User: The target is a ribbon-helix-helix domain-containing protein from Pseudomonadota, and the binder is an antibody Fv.

Target: MKSPVVKRSIVVAGHKTSVSLEEAFWNGMKEISSLRDMTLSELVGEIDSNRQQGNLSSAIRLFVLDYFRSRAMAAESENSPSAG

Starting Fv: VH: EVQLLESGGGLVQPGGSLRLSCAASGFTFSIYAMSWVRQAPGKGLEWVSSIIPGNGFTYYADSVKGRFTISRDNSKNTLYLQMNSLRAEDTAVYYCARDFLSREGLEIGFDVWGQGTTVTVSS VL: QAVLTQPASLSASPGASASLTCTLRSGISVGRYYIYWYQQKPGSPPQYLLRYKSDSDKQQGSGVPSRFSGSKDASANAGILLISGLQSEDEADYYCMIEHKFRGVFGGGTKLTVL

The two are predicted to dock like this:
Amino acid sequence: MKSPVVKRSIVVAGHKTSVSLEEAFWNGMKEISSLRDMTLSELVGEIDSNRQQGNLSSAIRLFVLDYFRSRAMAAESENSPSAG
Amino acid sequence: EVQLLESGGGLVQPGGSLRLSCAASGFTFSIYAMSWVRQAPGKGLEWVSSIIPGNGFTYYADSVKGRFTISRDNSKNTLYLQMNSLRAEDTAVYYCARDFLSREGLEIGFDVWGQGTTVTVSS
Amino acid sequence: QAVLTQPASLSASPGASASLTCTLRSGISVGRYYIYWYQQKPGSPPQYLLRYKSDSDKQQGSGVPSRFSGSKDASANAGILLISGLQSEDEADYYCMIEHKFRGVFGGGTKLTVL
């Protein structure tokens, strides 16, 4: 199974930054940016400015994973009224 | 039955440090994002920091970024706030808050609050 | 420019209604946000009242009476907390909040006095 990395140039805090991600993560980022009324550059900037560790591409992949996992947990919790 | 109980507040000099704790009970702590919100005497509410479950991404208000560190220990159902390089303007009641689970993904919004712990930074 | 603006105070009579506004800064559309509302009485922590995005996407806090309701005024770019049938116990500070660019943002709060 191949998932080629797609490189894009993003402006972050006034600087061009090259970001390389598999297409599934770019699609996840586009969905998040749309839901949050943010540009892709704004979203990358928030991830970059709040990360503690790792490179930017890794931080983005982890962010996308956490975002959609949190959404799935919220949906599961609504279907289970005894969850705290 | 959902409860949040803060501790670790006190009097500290400028430049000092404190570590706040928040003991959580009555819910599955590990799946909720958690936040700290503060209120200076006679002032409004100010969001300080949030930590999401999973890989533990953290977010900070600009006023505390670089000085405060939010963390959690899911095995102890405990949220922490390490506060370094304290300033007089950090004087406040600090509240622990549980974030909503949102179908639209991560959301900063609080449905349960603790009683608060008081931090006084006095020179 | 503040992201959220609330009037500092509002007075209303017992039994009447109070309409508390939370106005978003120009360039931030109220329609895209959950508006969270909190009540705080002196000496107590804040208490969650409700959140409102639309009539089909809203949530009342546990134990919060139905006389508390949320809405929006799109022409004023504002969230609204309506408290009907005012009681003396409704005298409190009321805060609105949104999540904006992954940061929590509170309004300055409105002190509601019930005369």

Where is the site?

Reply: It is mostly helical, with acidic D37, E42, E46 and D66, basic R36 and R71, and hydrophobic M38, L43, I47 and F63. All structures and binding outcomes here are computed rather than measured. Antibody residues carry HC or LC for heavy or light chain; unprefixed residues are the target's. Numbering runs sequentially along each chain.

User: Each round builds on the best design so far, the baseline. First comes HC F57I/T58D with LC R32Y. HC F57 rests against L62 and F63, HC T58 grazes N50 and Q52, and LC R32 forms a salt bridge with D37. Any binding benefit?

Reply: None; it is a large predicted liability. No reliable pose emerges, so losing the aromatic ring and the charge pair is only a possible cause.

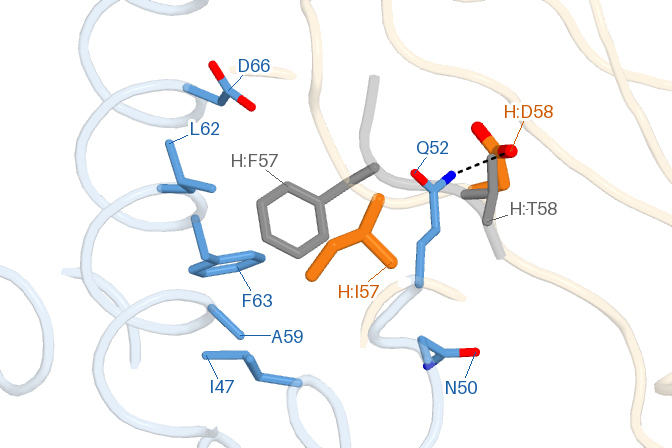
HC F57I/T58D near N50, L62 and F63, with old side chains gray, new ones orange and target residues blue. Here and below, any dashes link polar atoms that lie close in one sampled model; some don't hold up in repeat predictions, and the text doesn't count them.

User: Next is HC S102N with LC R103S. The serine brushes R71 and A74, and the arginine pairs with E46. I claim this binds better. Agree?

Reply: Disagree; predicted binding is worse. HC N102 keeps the same faint contacts and HC T58 gains a hydrogen bond to Q52, but LC S103 lets go of E46, which is probably the cost.

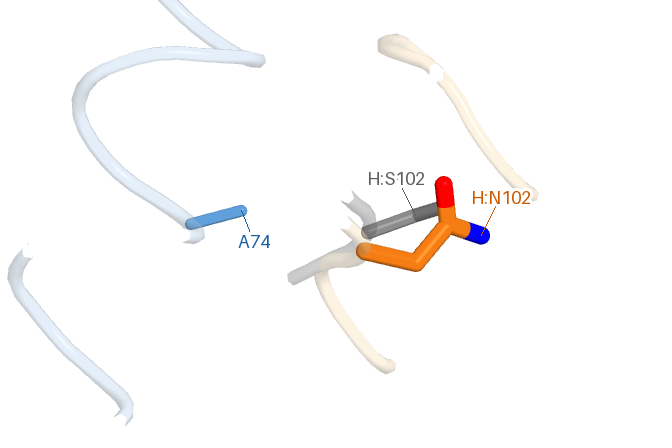
HC S102N beside A74.

User: Rate HC L101Q with LC F102V for affinity. The leucine lies against A74, and the phenylalanine sits among R36, M38, L43, E46 and F63.

Reply: Negative, by prediction. The pose is uncertain, though both mutations plausibly give up nonpolar packing.

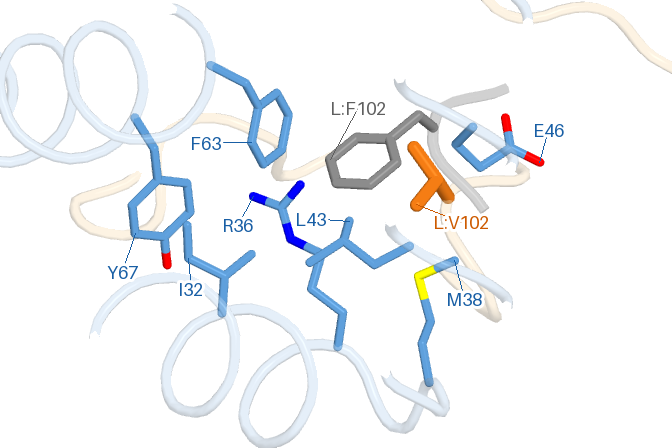
LC F102V among R36, M38, L43 and F63.

User: Does HC F57E/L106I with LC R103W help? HC F57 meets L62 and F63, HC L106 touches Y67 and bonds to R36 through its backbone, and LC R103 pairs with E46.

Reply: No, modelled binding falls sharply, with no dependable pose. Placing a carboxylate against hydrophobic residues while removing a salt bridge may be responsible.

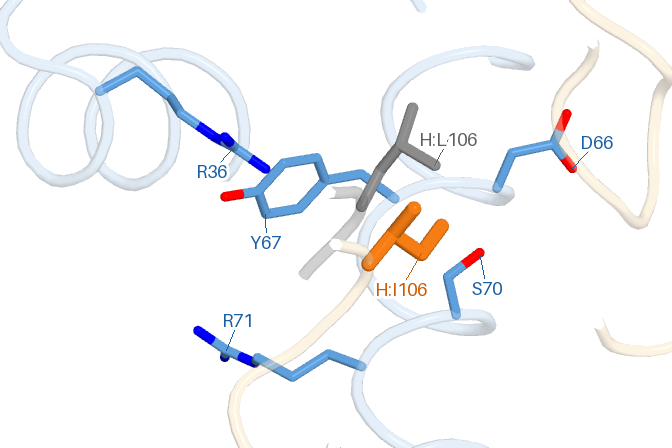
HC L106I near R36 and Y67, with the variant laid onto the earlier design's pose.

User: In HC E104D with LC K101H, the old glutamate's backbone bonds to Y67, and the lysine contacts M38 and pairs with E42. Would you agree this beats the baseline?

Reply: I disagree; it is predicted to be about equal. The Y67 and M38 contacts survive, while the E42 bridge goes. HC F57 now reaches D66 and HC K65 bonds to N50, so the bridge may be dispensable or compensated.

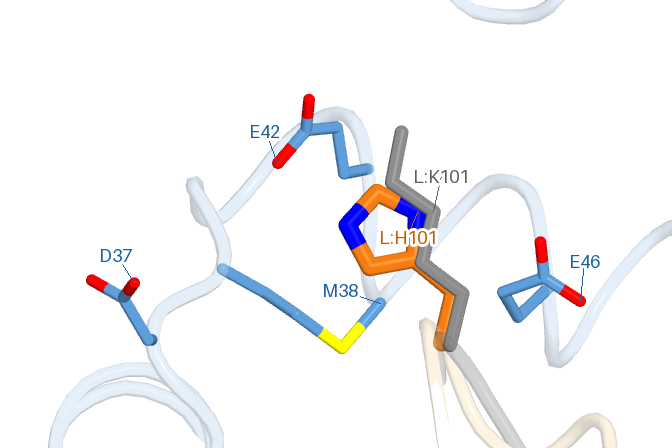
LC K101H near M38 and E42.

User: HC F27V/E104M with LC K101F changes those same two residues, plus HC F27, which has no lasting target contact. Positive, negative or null?

Reply: Most likely null for computed affinity. HC M104 keeps the Y67 bond and meets L35, HC R103 gains a backbone bond to R71, and LC F101 lies against M38, E42 and E46. Added packing may offset the missing salt bridge.

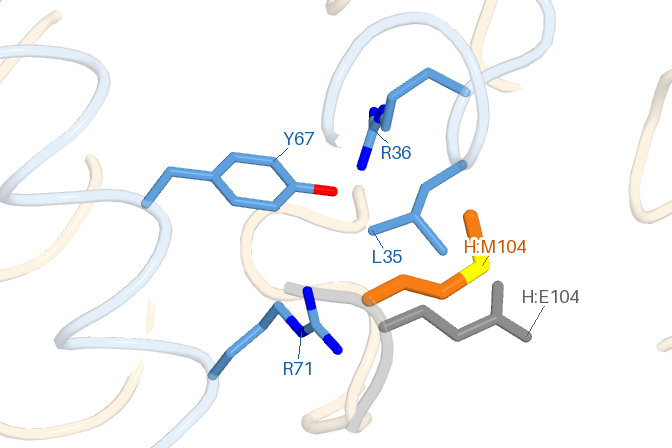
HC E104M near L35 and Y67.

User: Any gain from HC G26T/F27N in CDR-H1? Of the two, only the glycine even grazes the target, at G84.

Reply: No predicted benefit, and no harm. Neither new residue holds a contact, which suggests they lie outside the working interface.

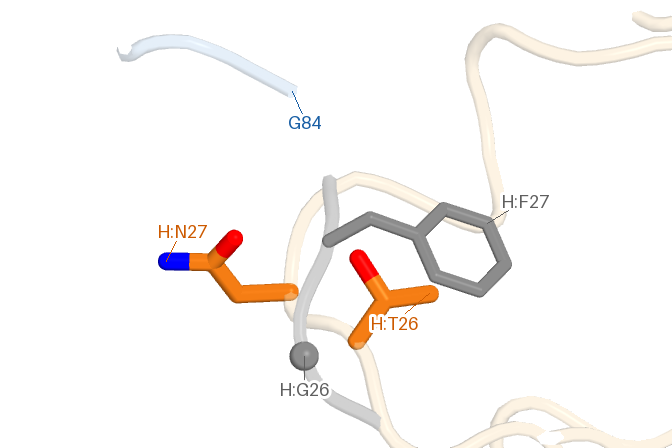
HC G26T/F27N with target G84.

User: Take HC G54E/F57V/L106S. The glycine skims D66 and R69, the phenylalanine meets L62 and F63, and the leucine contacts R36 and Y67. My claim is tighter binding. Agree?

Reply: Disagree; it is predicted to bind far worse, and its placement is unresolved. Shrinking two hydrophobic side chains could hurt, as could adding an acid near D66.

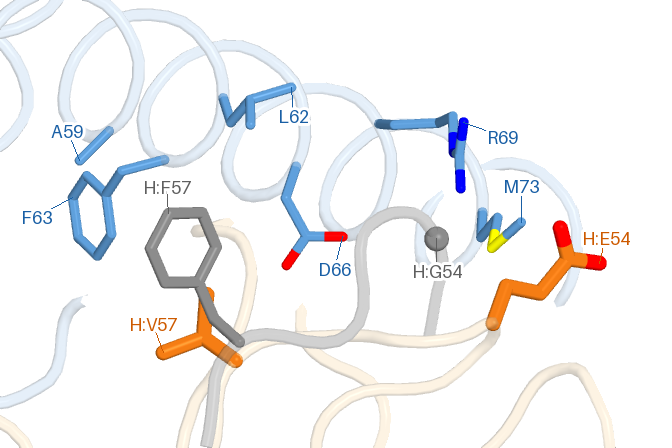
HC G54E/F57V near L62, F63 and D66.

User: How do you rate HC E104S with LC H100R? The glutamate has its backbone bond to Y67, and the histidine has no stable partner on the target.

Reply: Positive for predicted affinity, so both enter the baseline. LC R100 forms a salt bridge with D37, while HC S104 only brushes R36, Y67 and R71. HC F57 trades L62 for I47 and N50, the HC T58 backbone bonds to N50, and LC F102 leaves F63. The new charge pair is a plausible contributor, but neither mutation appears alone.

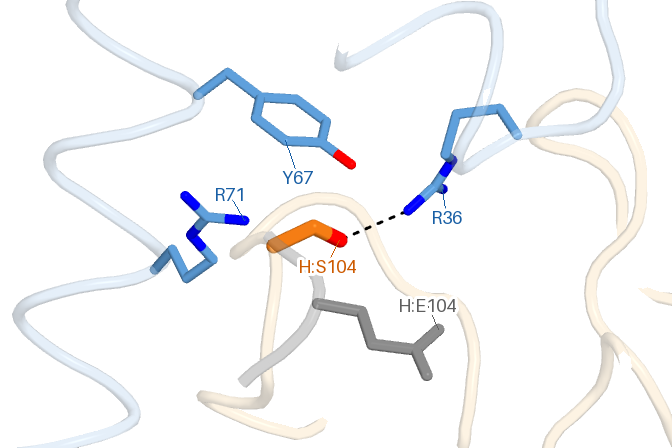
HC E104S near R36, Y67 and R71.

User: Any benefit from HC I52E/G54R/E107T? The isoleucine makes no persistent contact, the glycine grazes D66, and the glutamate grazes R36.

Reply: Yes, a predicted benefit, and all three carry forward. HC R54 pairs with D66 and hydrogen-bonds to S70, HC T107 stays clear, and LC K101 settles against E42. The arginine may outweigh the repulsion between HC E52 and nearby D66, though the credit cannot be divided.

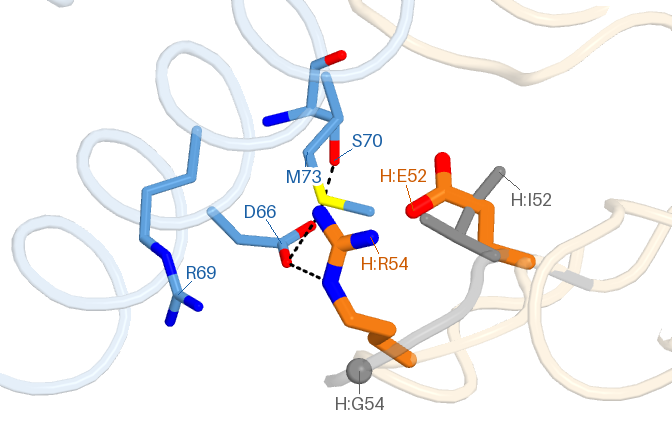
HC I52E/G54R near D66 and S70.

User: Now HC N55S/T58I. The asparagine lightly touches F63 and D66, and the threonine bonds to N50 through both backbone and side chain. Better than this baseline: agree or disagree?

Reply: Disagree; computed binding is much worse. HC S55 loses touch, and HC I58 keeps only the backbone bond. HC R54 also loses S70, and LC K101 its packing against E42. The original polar pair may help seat CDR-H2.

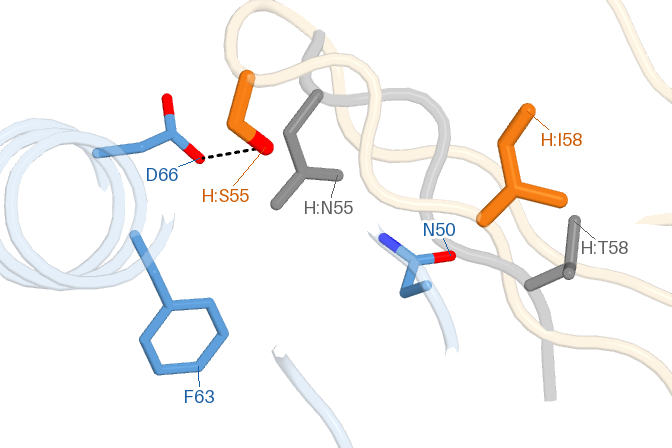
HC N55S/T58I near N50, F63 and D66.

User: Rate HC R54E/Y59E with LC F102R. HC R54 holds D66 and S70, HC Y59 skims E46 and N50, and LC F102 nestles against R36, M38 and L43.

Reply: Strongly negative in the prediction, with no trustworthy pose. Repulsion is a reasonable guess, since acids would land near D66 and E46, and an arginine near R36.

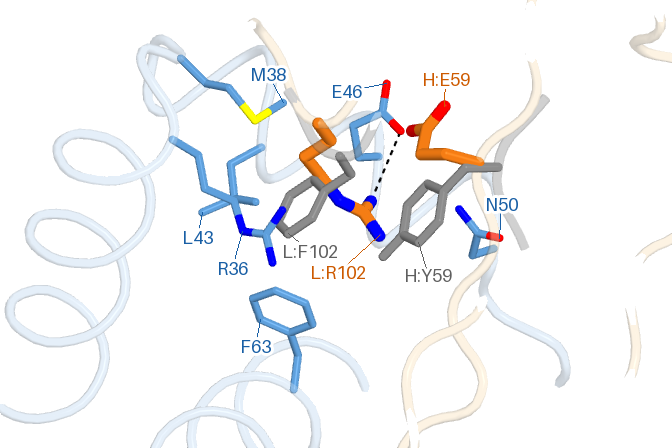
LC F102R and HC Y59E near R36, M38, E46 and N50.

User: Is anything gained with HC Y59L/S104Y? The tyrosine skims E46 and N50, and the serine now rests on R71.

Reply: No, it is a predicted liability. HC L59 just grazes E46, while HC Y104 lies against F63, Y67 and S70 and bonds to Y67 through its backbone. These richer contacts do not explain the decline.

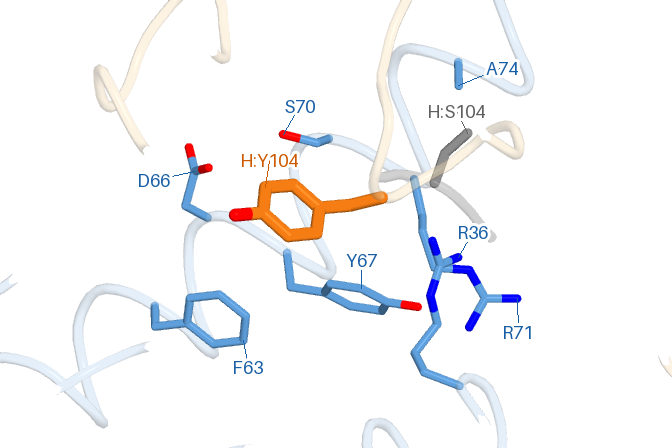
HC S104Y near F63, Y67, S70 and R71.

User: Consider HC S104M with LC R32Y/F102V. The serine meets R71, the arginine holds S34 and D37, and the phenylalanine covers R36, M38 and L43. I say binding improves. Agree?

Reply: Disagree; it is expected to weaken. The pose shifts, and the HC M104 backbone bonds to Y67. LC Y32 keeps both partners but no salt bridge, and LC V102 reaches only R36. HC E52 replaces LC E99 as the charge partner of R36, and LC R51 loses E78. A loosened light chain may be the cause.

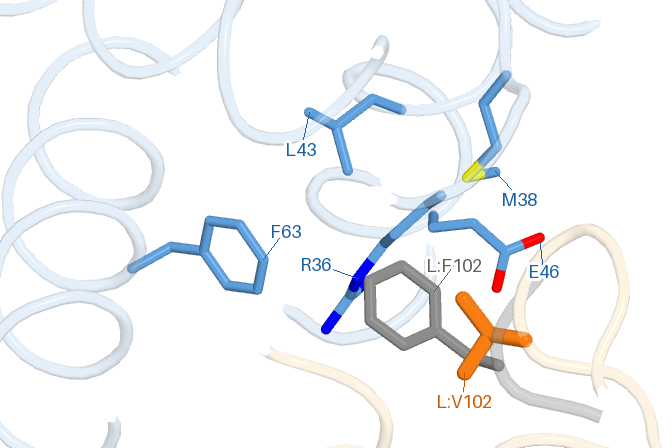
LC F102V near R36, M38 and L43.

User: Is HC N55H/F57W with LC K101R positive, negative or null? The asparagine brushes F63 and D66, the phenylalanine covers I47, N50 and F63, and the lysine engages M38 and E42.

Reply: Most likely negative for modelled affinity. HC H55 and HC W57 both hydrogen-bond to D66, the tryptophan keeps the old packing, and LC R101 retains M38 and the E42 bridge while bonding to the D37 backbone. The contacts offer no clear reason.

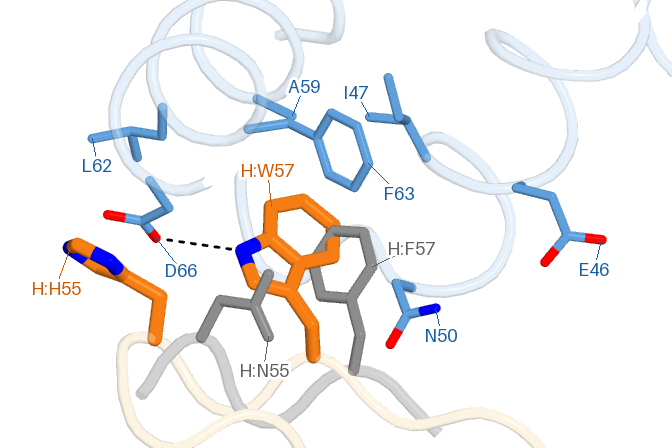
HC N55H/F57W near I47, N50, F63 and D66.

User: Any advantage in LC K101F/F102Y? The lysine touches M38 and pairs with E42, and its neighbor meets R36, M38 and L43.

Reply: None; the predicted loss is large. The pose moves, LC F101 packs without a salt bridge, and LC Y102 loses L43. Since LC K101F is tolerated in an earlier combination, suspicion falls on the tyrosine hydroxyl entering a nonpolar patch, though that is not isolated.

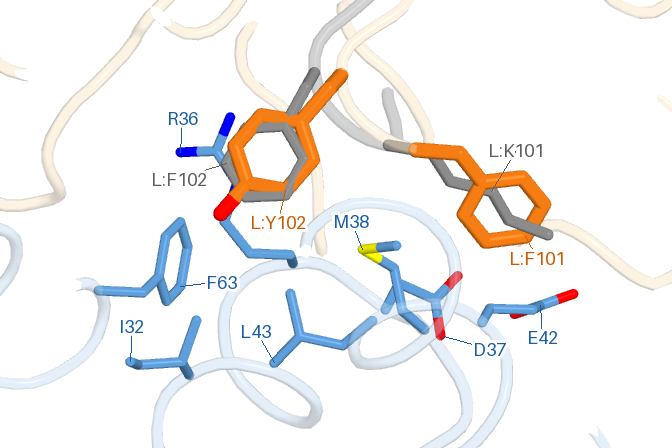
LC K101F/F102Y near R36, M38, E42 and L43.

User: Next, HC R103S with LC R103Y. The HC arginine grazes R36, Y67, S70 and R71, and the LC arginine pairs with E46. Suppose I call this a better binder?

Reply: I disagree; the prediction is about level. HC S103 bonds to R71 and E78 and touches A75, while LC R51 loses E78. LC Y103 hydrogen-bonds to E46, so a neutral donor may suffice there, or the other gains may compensate.

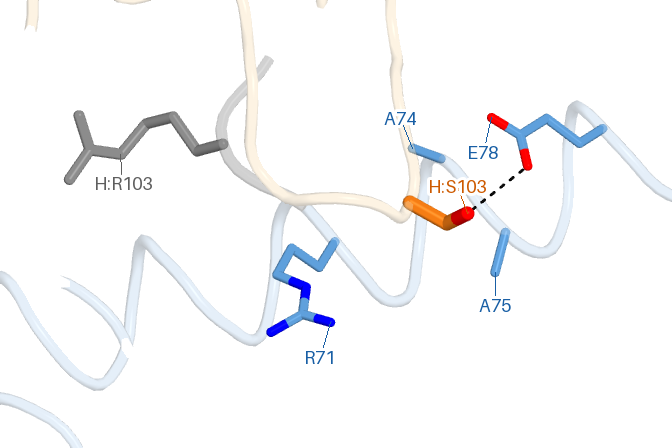
HC R103S near R71, A75 and E78, with the old binder laid onto the new pose.

User: What rating goes to HC G105N/L106F? The glycine skims R36 and Y67, and the leucine's backbone bonds to R36.

Reply: Null is the expected effect on affinity. HC N105 remains peripheral, HC F106 only brushes R36, and E78 switches from LC R51 to HC R103. This part of CDR-H3 seems to have room for larger residues.

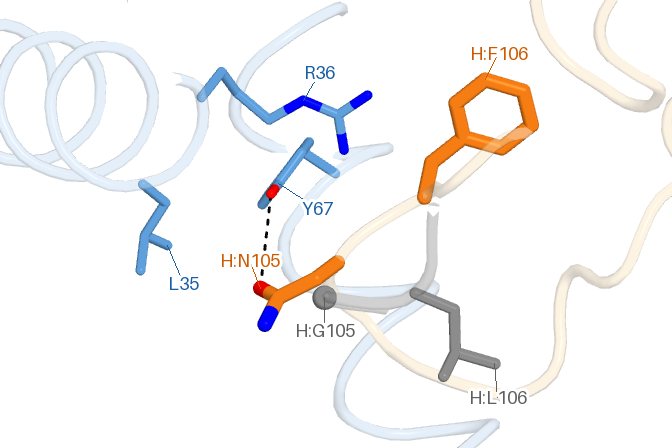
HC G105N/L106F near R36 and Y67, with the old binder laid onto the new pose.

User: Which design comes out best?

Reply: The one carrying HC I52E/G54R/E104S/E107T and LC H100R. It is predicted to bind far better than the start, with moderate confidence in the interface.

Final Fv: VH: EVQLLESGGGLVQPGGSLRLSCAASGFTFSIYAMSWVRQAPGKGLEWVSSIEPRNGFTYYADSVKGRFTISRDNSKNTLYLQMNSLRAEDTAVYYCARDFLSRSGLTIGFDVWGQGTTVTVSS VL: QAVLTQPASLSASPGASASLTCTLRSGISVGRYYIYWYQQKPGSPPQYLLRYKSDSDKQQGSGVPSRFSGSKDASANAGILLISGLQSEDEADYYCMIERKFRGVFGGGTKLTVL

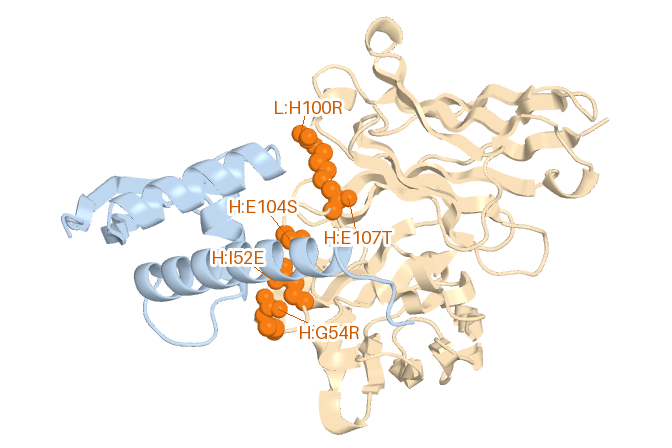
The whole final complex, with the target pale blue, the binder pale orange and side chains that differ from the start as orange spheres.

User: What does this target want from a binder?

Reply: The predictions favor positive charges facing its acids: LC R32 and LC R100 at D37, HC R54 at D66, and LC R103, or perhaps another hydrogen-bond donor, at E46. LC E99 complements R36, while the bridge from LC K101 to E42 looks more negotiable.

They also favor phenylalanine at HC 57, against I47 and F63, and at LC 102, against M38 and L43. Every variant replacing either fares worse, even with another aromatic, although other mutations always come along. HC N55 and HC T58 are best kept together, with the threonine hydroxyl reaching N50.

The predictions argue against shrinking or charging those two rings, or leaving E46 without a partner. Extra contacts from bulkier residues do not by themselves mean better predicted binding.